The starting design is a 68-residue helical minibinder that rests its first two helices against a chorismate mutase domain-containing protein from Chloroflexota.

Target sequence: MSGDPAARLAEIRGEIDRIDSELLKLLEERTNFALEAGAAKAALGRPVHDPEREAQQLARISARGAGALSPEDLRALWELLMAATRRAESQE

Starting binder sequence: SERSEFLREIFDELEARFRKAEAEDGDEETYEQLRKGFRGLRKALRHNGMDELAERAKEAAREVAREM

Structure prediction before any mutation:
């Protein structure tokens, strides 16, 4: 590895880009499983939107943590993911 | 595949519940949940390359909406 700070920065940015690609794949997979779960709930005669389950998930994510990311930021991220899924279920 | 078969089973159950709701004069809430179910399933089916069944799910969601 180069000791040059500029080369080290470029390497770090490359790792972040790689991780972003992995995150996008996981987000896509997560979203499709969430949609599938909603369909399964409807097939069972249950409401697609499940606020108690969502609250449990938010609590679990906040409590587990992710290092330097604050619990408040983690909660906001998961709230957005869940809202996006609910929008996908309500549209079209 | 096992996943494809599972998704087809969900579709069949949604369709069965829709036909039951029609026969029993189901309420608005029941139809709303079925429509959401078909819309979500359509997207999952397309993600899994099951385009023909996804089109059937799209049509089913439209049919449910007409009952509302």
């Amino acid at each position: 590895m180069s000791g040059d700070p500029a080369a080290r920065l470029a390497e770090i940015r490359g790792e972040i880009d790689r991780i972003d690609s992995e995150l996008l794949k996981l987000l896509e997979e997560r979203t499709n499983f969430a949609l599938e779960a909603g369909a399964a709930k409807a097939a069972l005669g249950r409401p697609v939107h499940d606020p108690e389950r969502e609250a449990q998930q938010l609590a679990r994510i906040s409590a587990r943590g992710a290092g330097a990311l604050s619990p408040e930021d983690l909660r906001a991220l998961w709230e957005l993911l869940m809202a996006a899924t609910r929008r996908a279920e309500s549209q079209e | 595949s096992e996943r494809s078969e599972f998704l087809r089973e969900i579709f069949d159950e949604l369709e069965a519940r829709f036909r039951k709701a029609e026969a029993e004069d189901g309420d608005e809430e029941t139809y709303e949940q079925l429509r959401k179910g078909f819309r979500g399933l359509r997207k999952a089916l397309r993600h899994n390359g099951m385009d023909e069944l996804a089109e059937r799910a799209k049509e089913a969601a439209r049919e449910v909406a007409r009952e509302m």

The binder's first helix follows the target from F33 to G45, over a patch rich in alanine. Its second helix reaches from the target's P47 and V48 to E28 and N32, and also meets the target's C-terminal end. All structures and outcomes here are computed predictions, not laboratory measurements. Each variant edits the baseline, meaning the best binder so far.

## L14->Y/K43->E

Binder L14, in helix 1, lies against target A42 and A43. Binder K43, in helix 2, touches target L35 and A88 and hydrogen-bonds to the backbone of A88 and Q91. Would L14->Y/K43->E bind better or worse than the baseline?

Far worse, by prediction, and no reliable bound arrangement emerges. Tyrosine may crowd the alanines, or glutamate may suit the target's acidic end poorly.

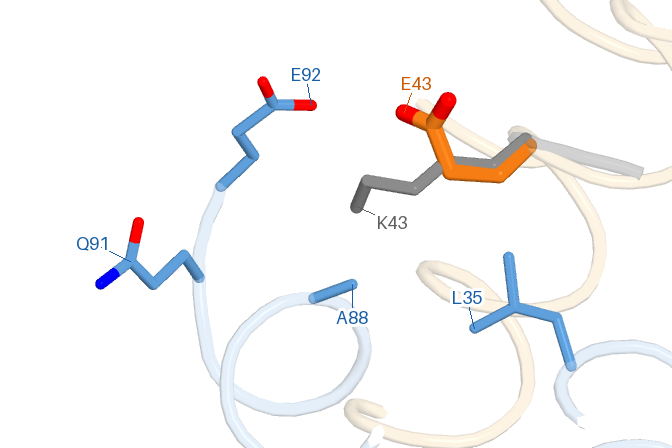
K43->E overlaid on the earlier pose near target L35, A88 and Q91, with the old side chain gray, the new one orange and target residues blue. In every panel, a dashed line is a polar contact in that particular model; the discussion ignores those that don't recur across predictions.

## R39->E

Binder R39, in helix 2, hydrogen-bonds to the backbone of target S90. With R39->E, would the binder hold on more firmly?

No, the predicted hold is weaker, and the binder's placement becomes uncertain. Glutamate cannot donate a hydrogen bond, and target E89 and E92 may repel it.

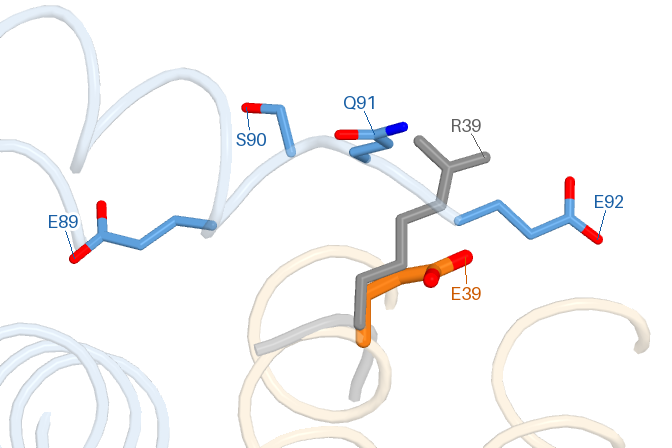
R39->E beside target E89, S90, Q91 and E92.

## G37->K/L41->V

In helix 2, binder G37 grazes target A39, A42 and V48, while binder L41 rests on that same A39. Does G37->K/L41->V help or harm binding?

It harms predicted binding greatly, leaving no trustworthy pose. Lysine probably lacks room where glycine sits, though the shorter valine may also contribute.

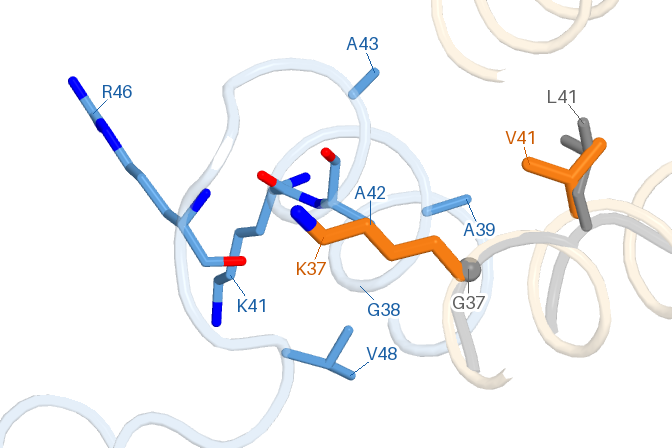
G37->K/L41->V overlaid on the earlier pose near target A39, A42 and V48.

## R39->N

The baseline still has R39, bonded to the backbone of target S90. Does the binder bind better with R39->N?

Yes, it is predicted to bind better, and the edit is kept. Asparagine hydrogen-bonds to the backbone of target A88, E89 and Q91, while binder R35 takes over the bond to S90. Binder A44 gains contact with target E36, and binder K43 stops packing against target A88. A short, neutral amide seems to fit this stretch of backbone better than arginine or glutamate.

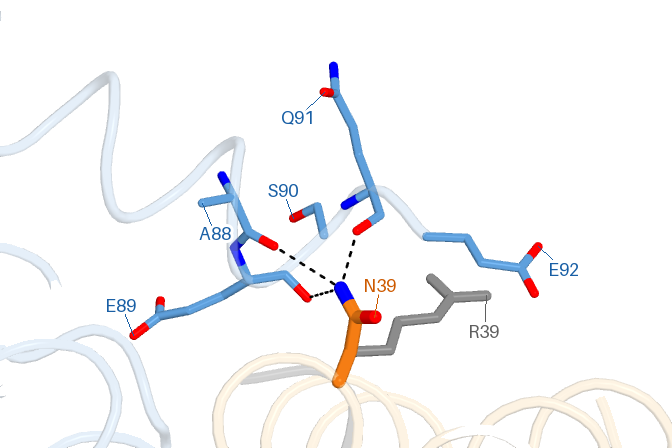
R39->N beside target A88, E89, S90 and Q91.

## L41->M

Binder L41 sits against target A39. Would L41->M bind less well than the baseline?

Yes, less well in the prediction. Methionine keeps that contact, but binder R17 loses the backbone bonds it now makes to target A43 and L44, along with its packing against L44. The longer side chain may nudge the neighbouring helix out of place.

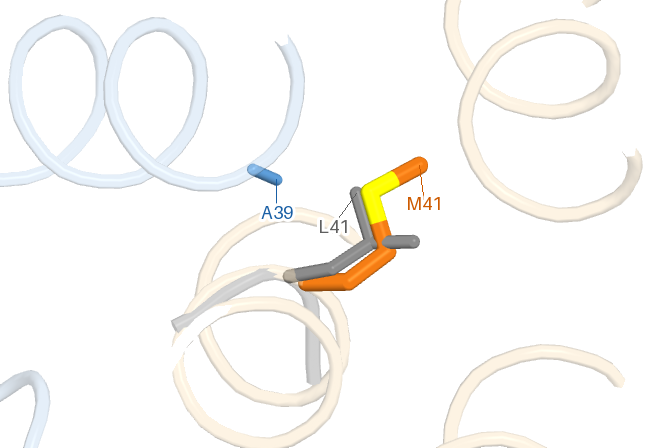
L41->M beside target A39.

## R3->V/I10->E/N39->D

In helix 1, binder R3 touches target F33 and forms a salt bridge with E36, and binder I10 covers target A39 and A40. Binder N39 bonds to the target's C-terminal backbone. Would you agree that R3->V/I10->E/N39->D makes a better binder?

The prediction disagrees: binding is far worse, with no dependable pose. Removing a salt bridge, burying a charge against alanines and losing the amide's hydrogen-bond donor could each be responsible.

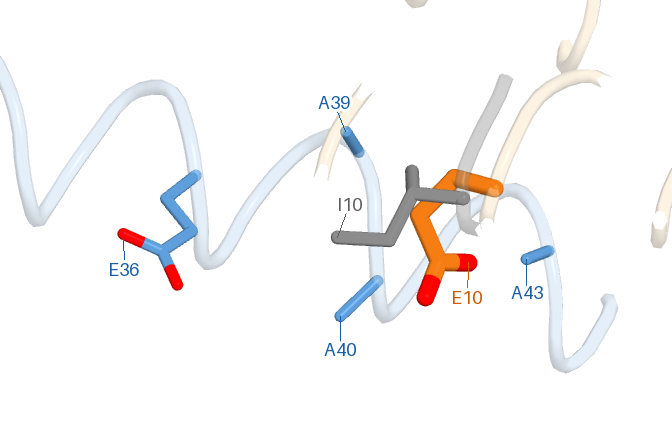
I10->E beside target E36, A39, A40 and A43.

## Q33->N/R42->K

In helix 2, binder Q33 touches target P47 and bonds to the backbone of V48. Binder R42 only brushes target Q91 and E92. Would Q33->N/R42->K bind better or worse?

Better, as computed, so both edits join the baseline. Asparagine keeps glutamine's contacts and adds a bond to the backbone of target R46, while lysine just skims target E92. The added bond is the likelier cause, although neither edit is tested alone.

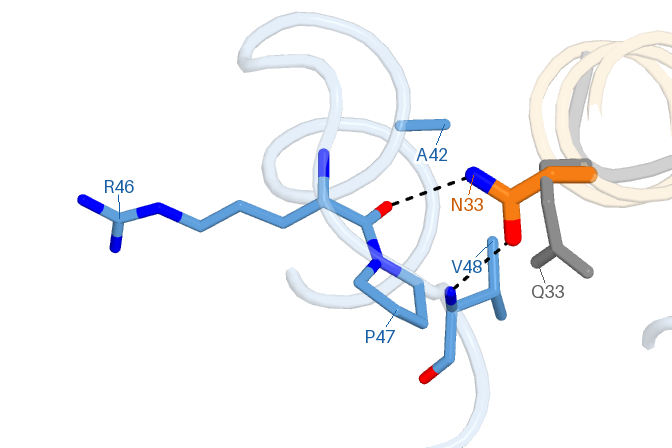
Q33->N beside target R46, P47 and V48.

## N33->F

Binder N33 now bonds to the backbone of target R46 and V48 and leans on P47. Would N33->F give a firmer hold?

No, the expected hold is far weaker, and the binder has no convincing placement. Phenylalanine's ring cannot make those hydrogen bonds and is probably too bulky beside this loop.

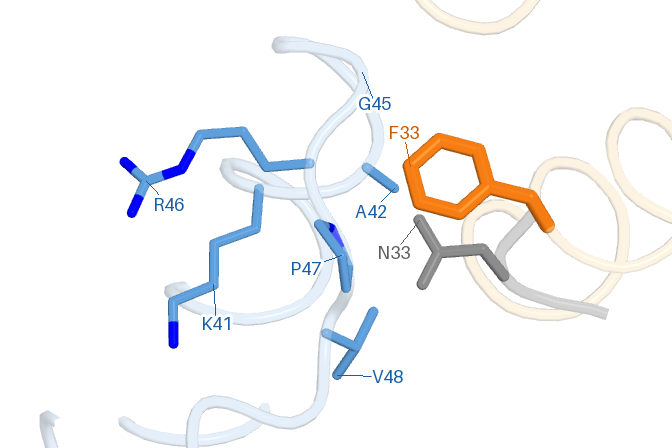
N33->F beside target G45, R46, P47 and V48.

## K36->H

Binder K36, in helix 2, lies against target V48. Does K36->H help or harm?

It harms modelled binding. Histidine keeps the contact with target V48 and adds E89 and S90, so the contacts do not explain the decline.

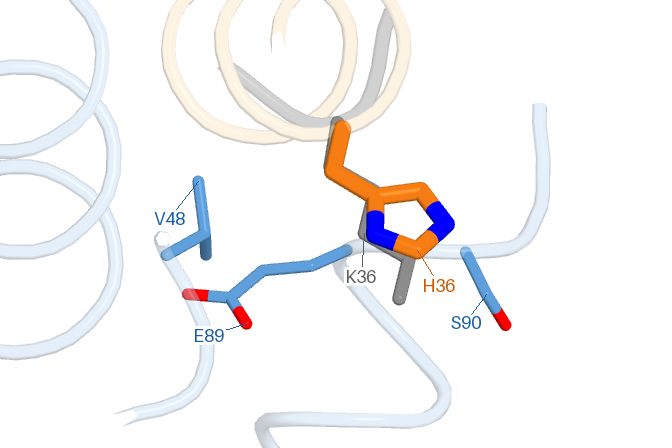
K36->H beside target V48, E89 and S90.

## N33->Q/N39->R

Binder N33 bonds to the backbone of target R46 and V48, and binder N39 to that of target A88, E89 and Q91. Is binding better with N33->Q/N39->R?

No, it is predicted to be far worse. Glutamine loses the bond to target R46, and arginine bonds only to target S90, which binder R35 releases. Binder K42 and K43 gain contacts with target E92 and A88 respectively, without making up the difference. Restoring these starting residues thus supports the idea that short amides fit here.

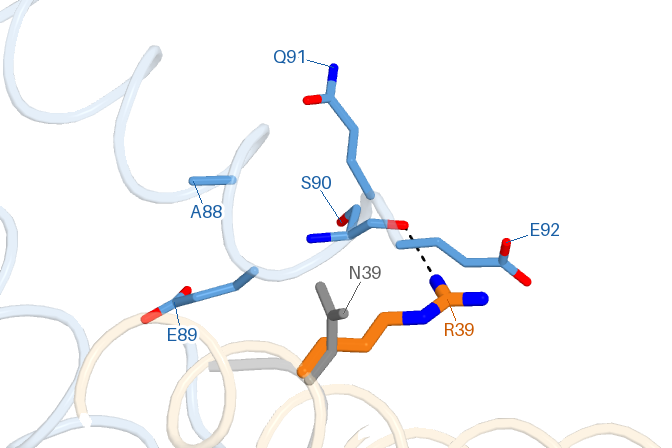
N39->R beside target A88, E89, S90 and Q91.

## R17->E

Binder R17, in helix 1, lies along target A43, L44 and G45, bonding to the backbone of the first two. Would R17->E bind less well?

Yes, predicted binding weakens. Glutamate touches only target G45, and binder E13 loses contact with target A43. A target helix ends here, and its exposed carbonyls probably prefer a positively charged donor to an acid.

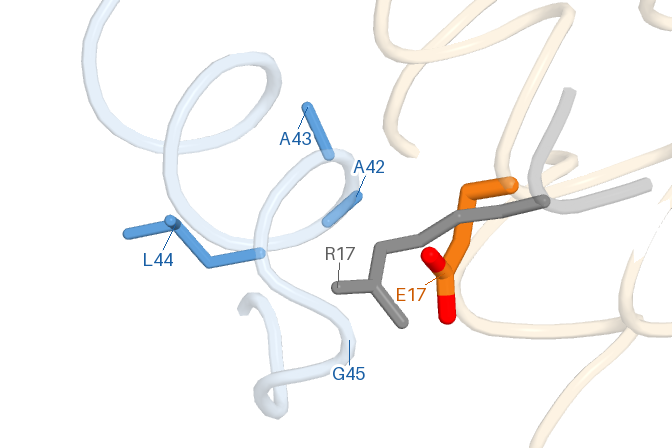
R17->E beside target A43, L44 and G45.

## G37->P

Binder G37 makes only glancing contact with target A39, A42 and V48. Suppose someone calls G37->P the better binder: do you agree?

The prediction says it binds far worse. Proline presses on target A42 and new contacts appear elsewhere, but binder N33 loses its grip on target R46 and P47. Proline may distort helix 2, and together with the earlier lysine variant, this suggests there is little room here.

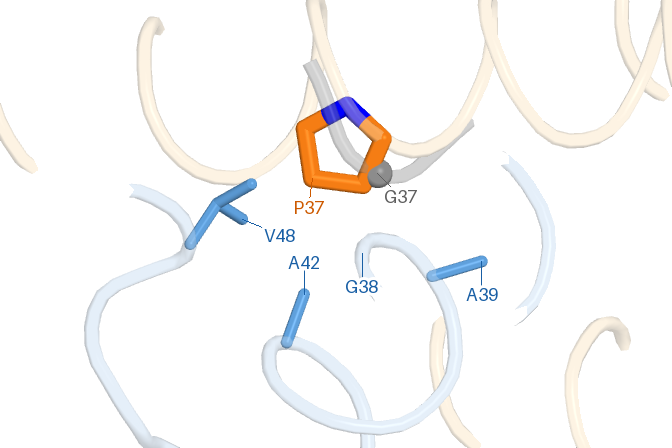
G37->P beside target G38, A39, A42 and V48.

## I10->V/G40->A/H47->Y

Binder I10 covers target A39 and A40. In helix 2, binder G40 scarcely reaches target L35, and binder H47 touches and hydrogen-bonds to target E28 and N32. Would I10->V/G40->A/H47->Y bind better or worse?

Better, by prediction, and all three edits carry forward. Valine keeps isoleucine's contacts, alanine settles against target L35, and tyrosine lies on target E28 and N32 without the hydrogen bonds. Snugger packing may explain the gain, but no single edit can take the credit.

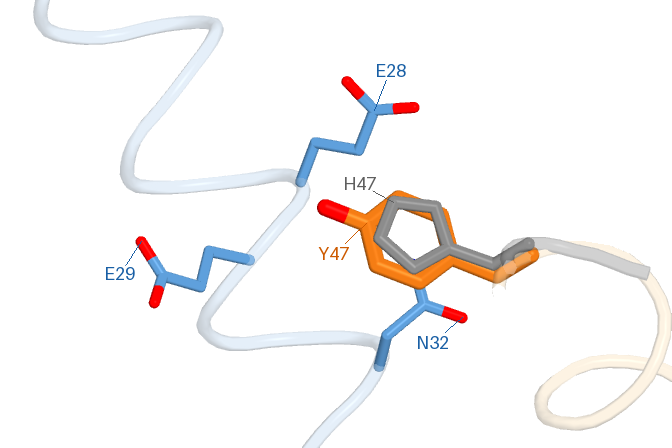
H47->Y beside target E28, E29 and N32.

## R3->F

Binder R3 rests on target F33 and pairs with the charge of target E36. Would the binder hold more firmly with R3->F?

No, less firmly in the model. Phenylalanine misses target F33 and hardly reaches E36, although binder N48 gains a bond to target N32. Losing the salt bridge and the packing is the likely cost.

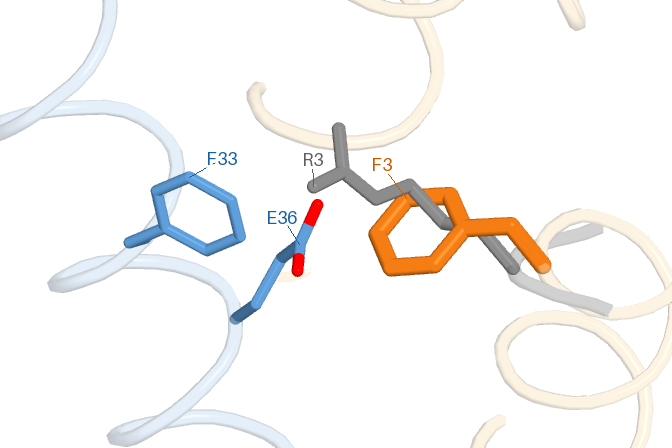
R3->F beside target F33 and E36.

## K43->L

Binder K43 touches target L35 and A88 and bonds to the backbone of A88 and Q91. Does K43->L help or harm?

Neither, really: predicted binding is about the same, and the baseline stays. Leucine keeps the packing without the hydrogen bonds, so either those bonds matter little or its nonpolar surface compensates.

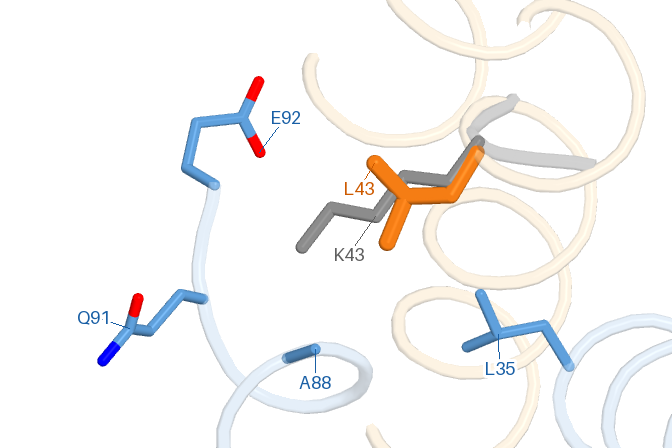
K43->L beside target L35, A88 and Q91.

## K43->L/M68->Q

Binder K43 still meets target L35, A88 and Q91, while M68, at the binder's tail, has no lasting target contact. Does the binder do better with K43->L/M68->Q?

No, expected binding is about equal, and neither edit is kept. Leucine packs as before and glutamine stays off the interface. Binder A40 gains contact with target A39, while binder R62, in helix 3, loses a salt bridge to target E92. These shifts may be minor or may cancel.

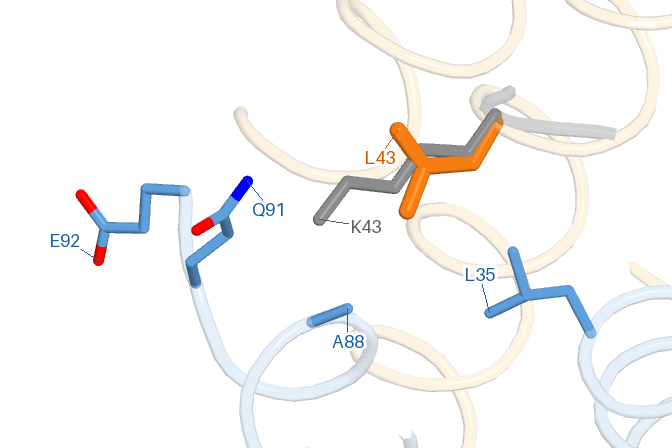
K43->L near target L35, A88, Q91 and E92.

## R17->K/K43->Q

Binder R17 bonds to the backbone of target A43 and L44, and binder K43 to that of target A88 and Q91. Would R17->K/K43->Q bind less well?

Yes, less well as computed. The new lysine loses the bond to target L44, and glutamine loses the bond to target Q91 and the packing against A88. Binder N39 also drops its bond to target A88. Since position 43 tolerates leucine, R17->K is a reasonable suspect, but glutamine may carry its own cost.

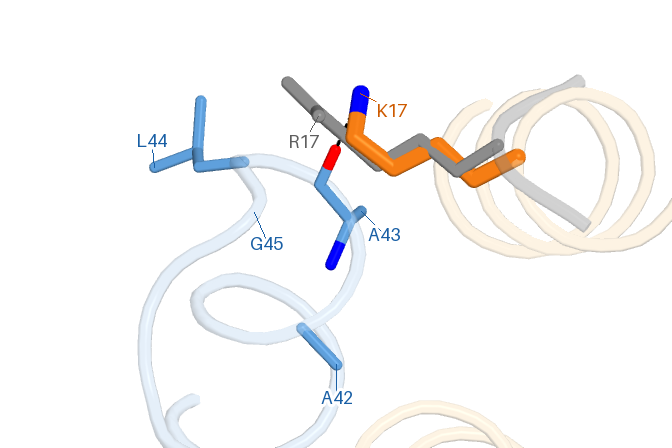
R17->K beside target A43, L44 and G45.

## G26->A

Binder G26 sits in a loop and makes no consistent contact with the target. Would you agree that G26->A is a better binder?

The prediction puts it about level, so glycine stays. Alanine does not engage the target either, which probably explains the result, although binder A40 picks up a contact with target E89.

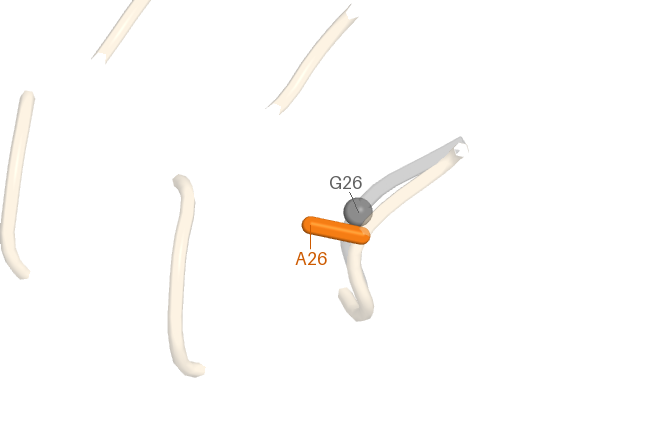
G26->A, with no target residue near enough to draw.

## What the target wants

The best design carries I10->V/Q33->N/R39->N/G40->A/R42->K/H47->Y. It is predicted to bind far better than the start, with a confidently modelled interface.

Final binder sequence: SERSEFLREVFDELEARFRKAEAEDGDEETYENLRKGFNALKKALRYNGMDELAERAKEAAREVAREM

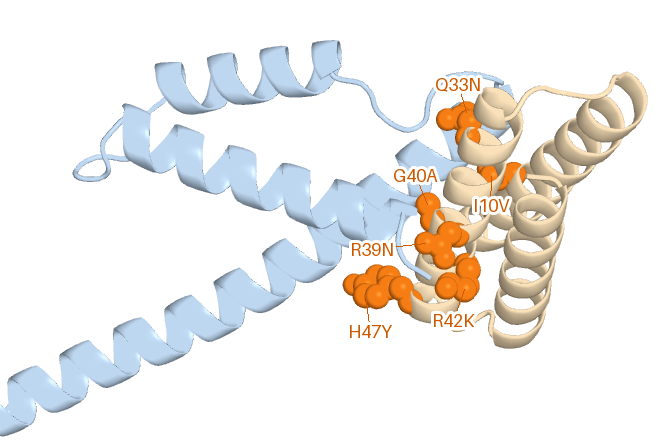
The final complex, with the target pale blue, the binder pale orange and the side chains that differ from the start as orange spheres.

The predictions favor side chains that hydrogen-bond to the target's exposed backbone: arginine at binder position 17 for the helix end, asparagine at 33 for the following loop, and asparagine at 39, supported by R35, for the C-terminal stretch. They also favor arginine at binder position 3, opposite target E36, and lysine over histidine at binder position 36.

Between these anchors, they favor compact nonpolar packing from binder V10, L14, A40 and L41, with glycine at 37 and Y47 at the edge, although V10, A40 and Y47 are supported only as a group. Binder position 43 accepts lysine or leucine.

They disfavor acids at binder positions 17 and 39, phenylalanine at 3 or 33, proline at 37 and methionine at 41. Charges at 10 or 37, tyrosine at 14 and glutamate at 43 also look risky, though each appears only alongside other edits.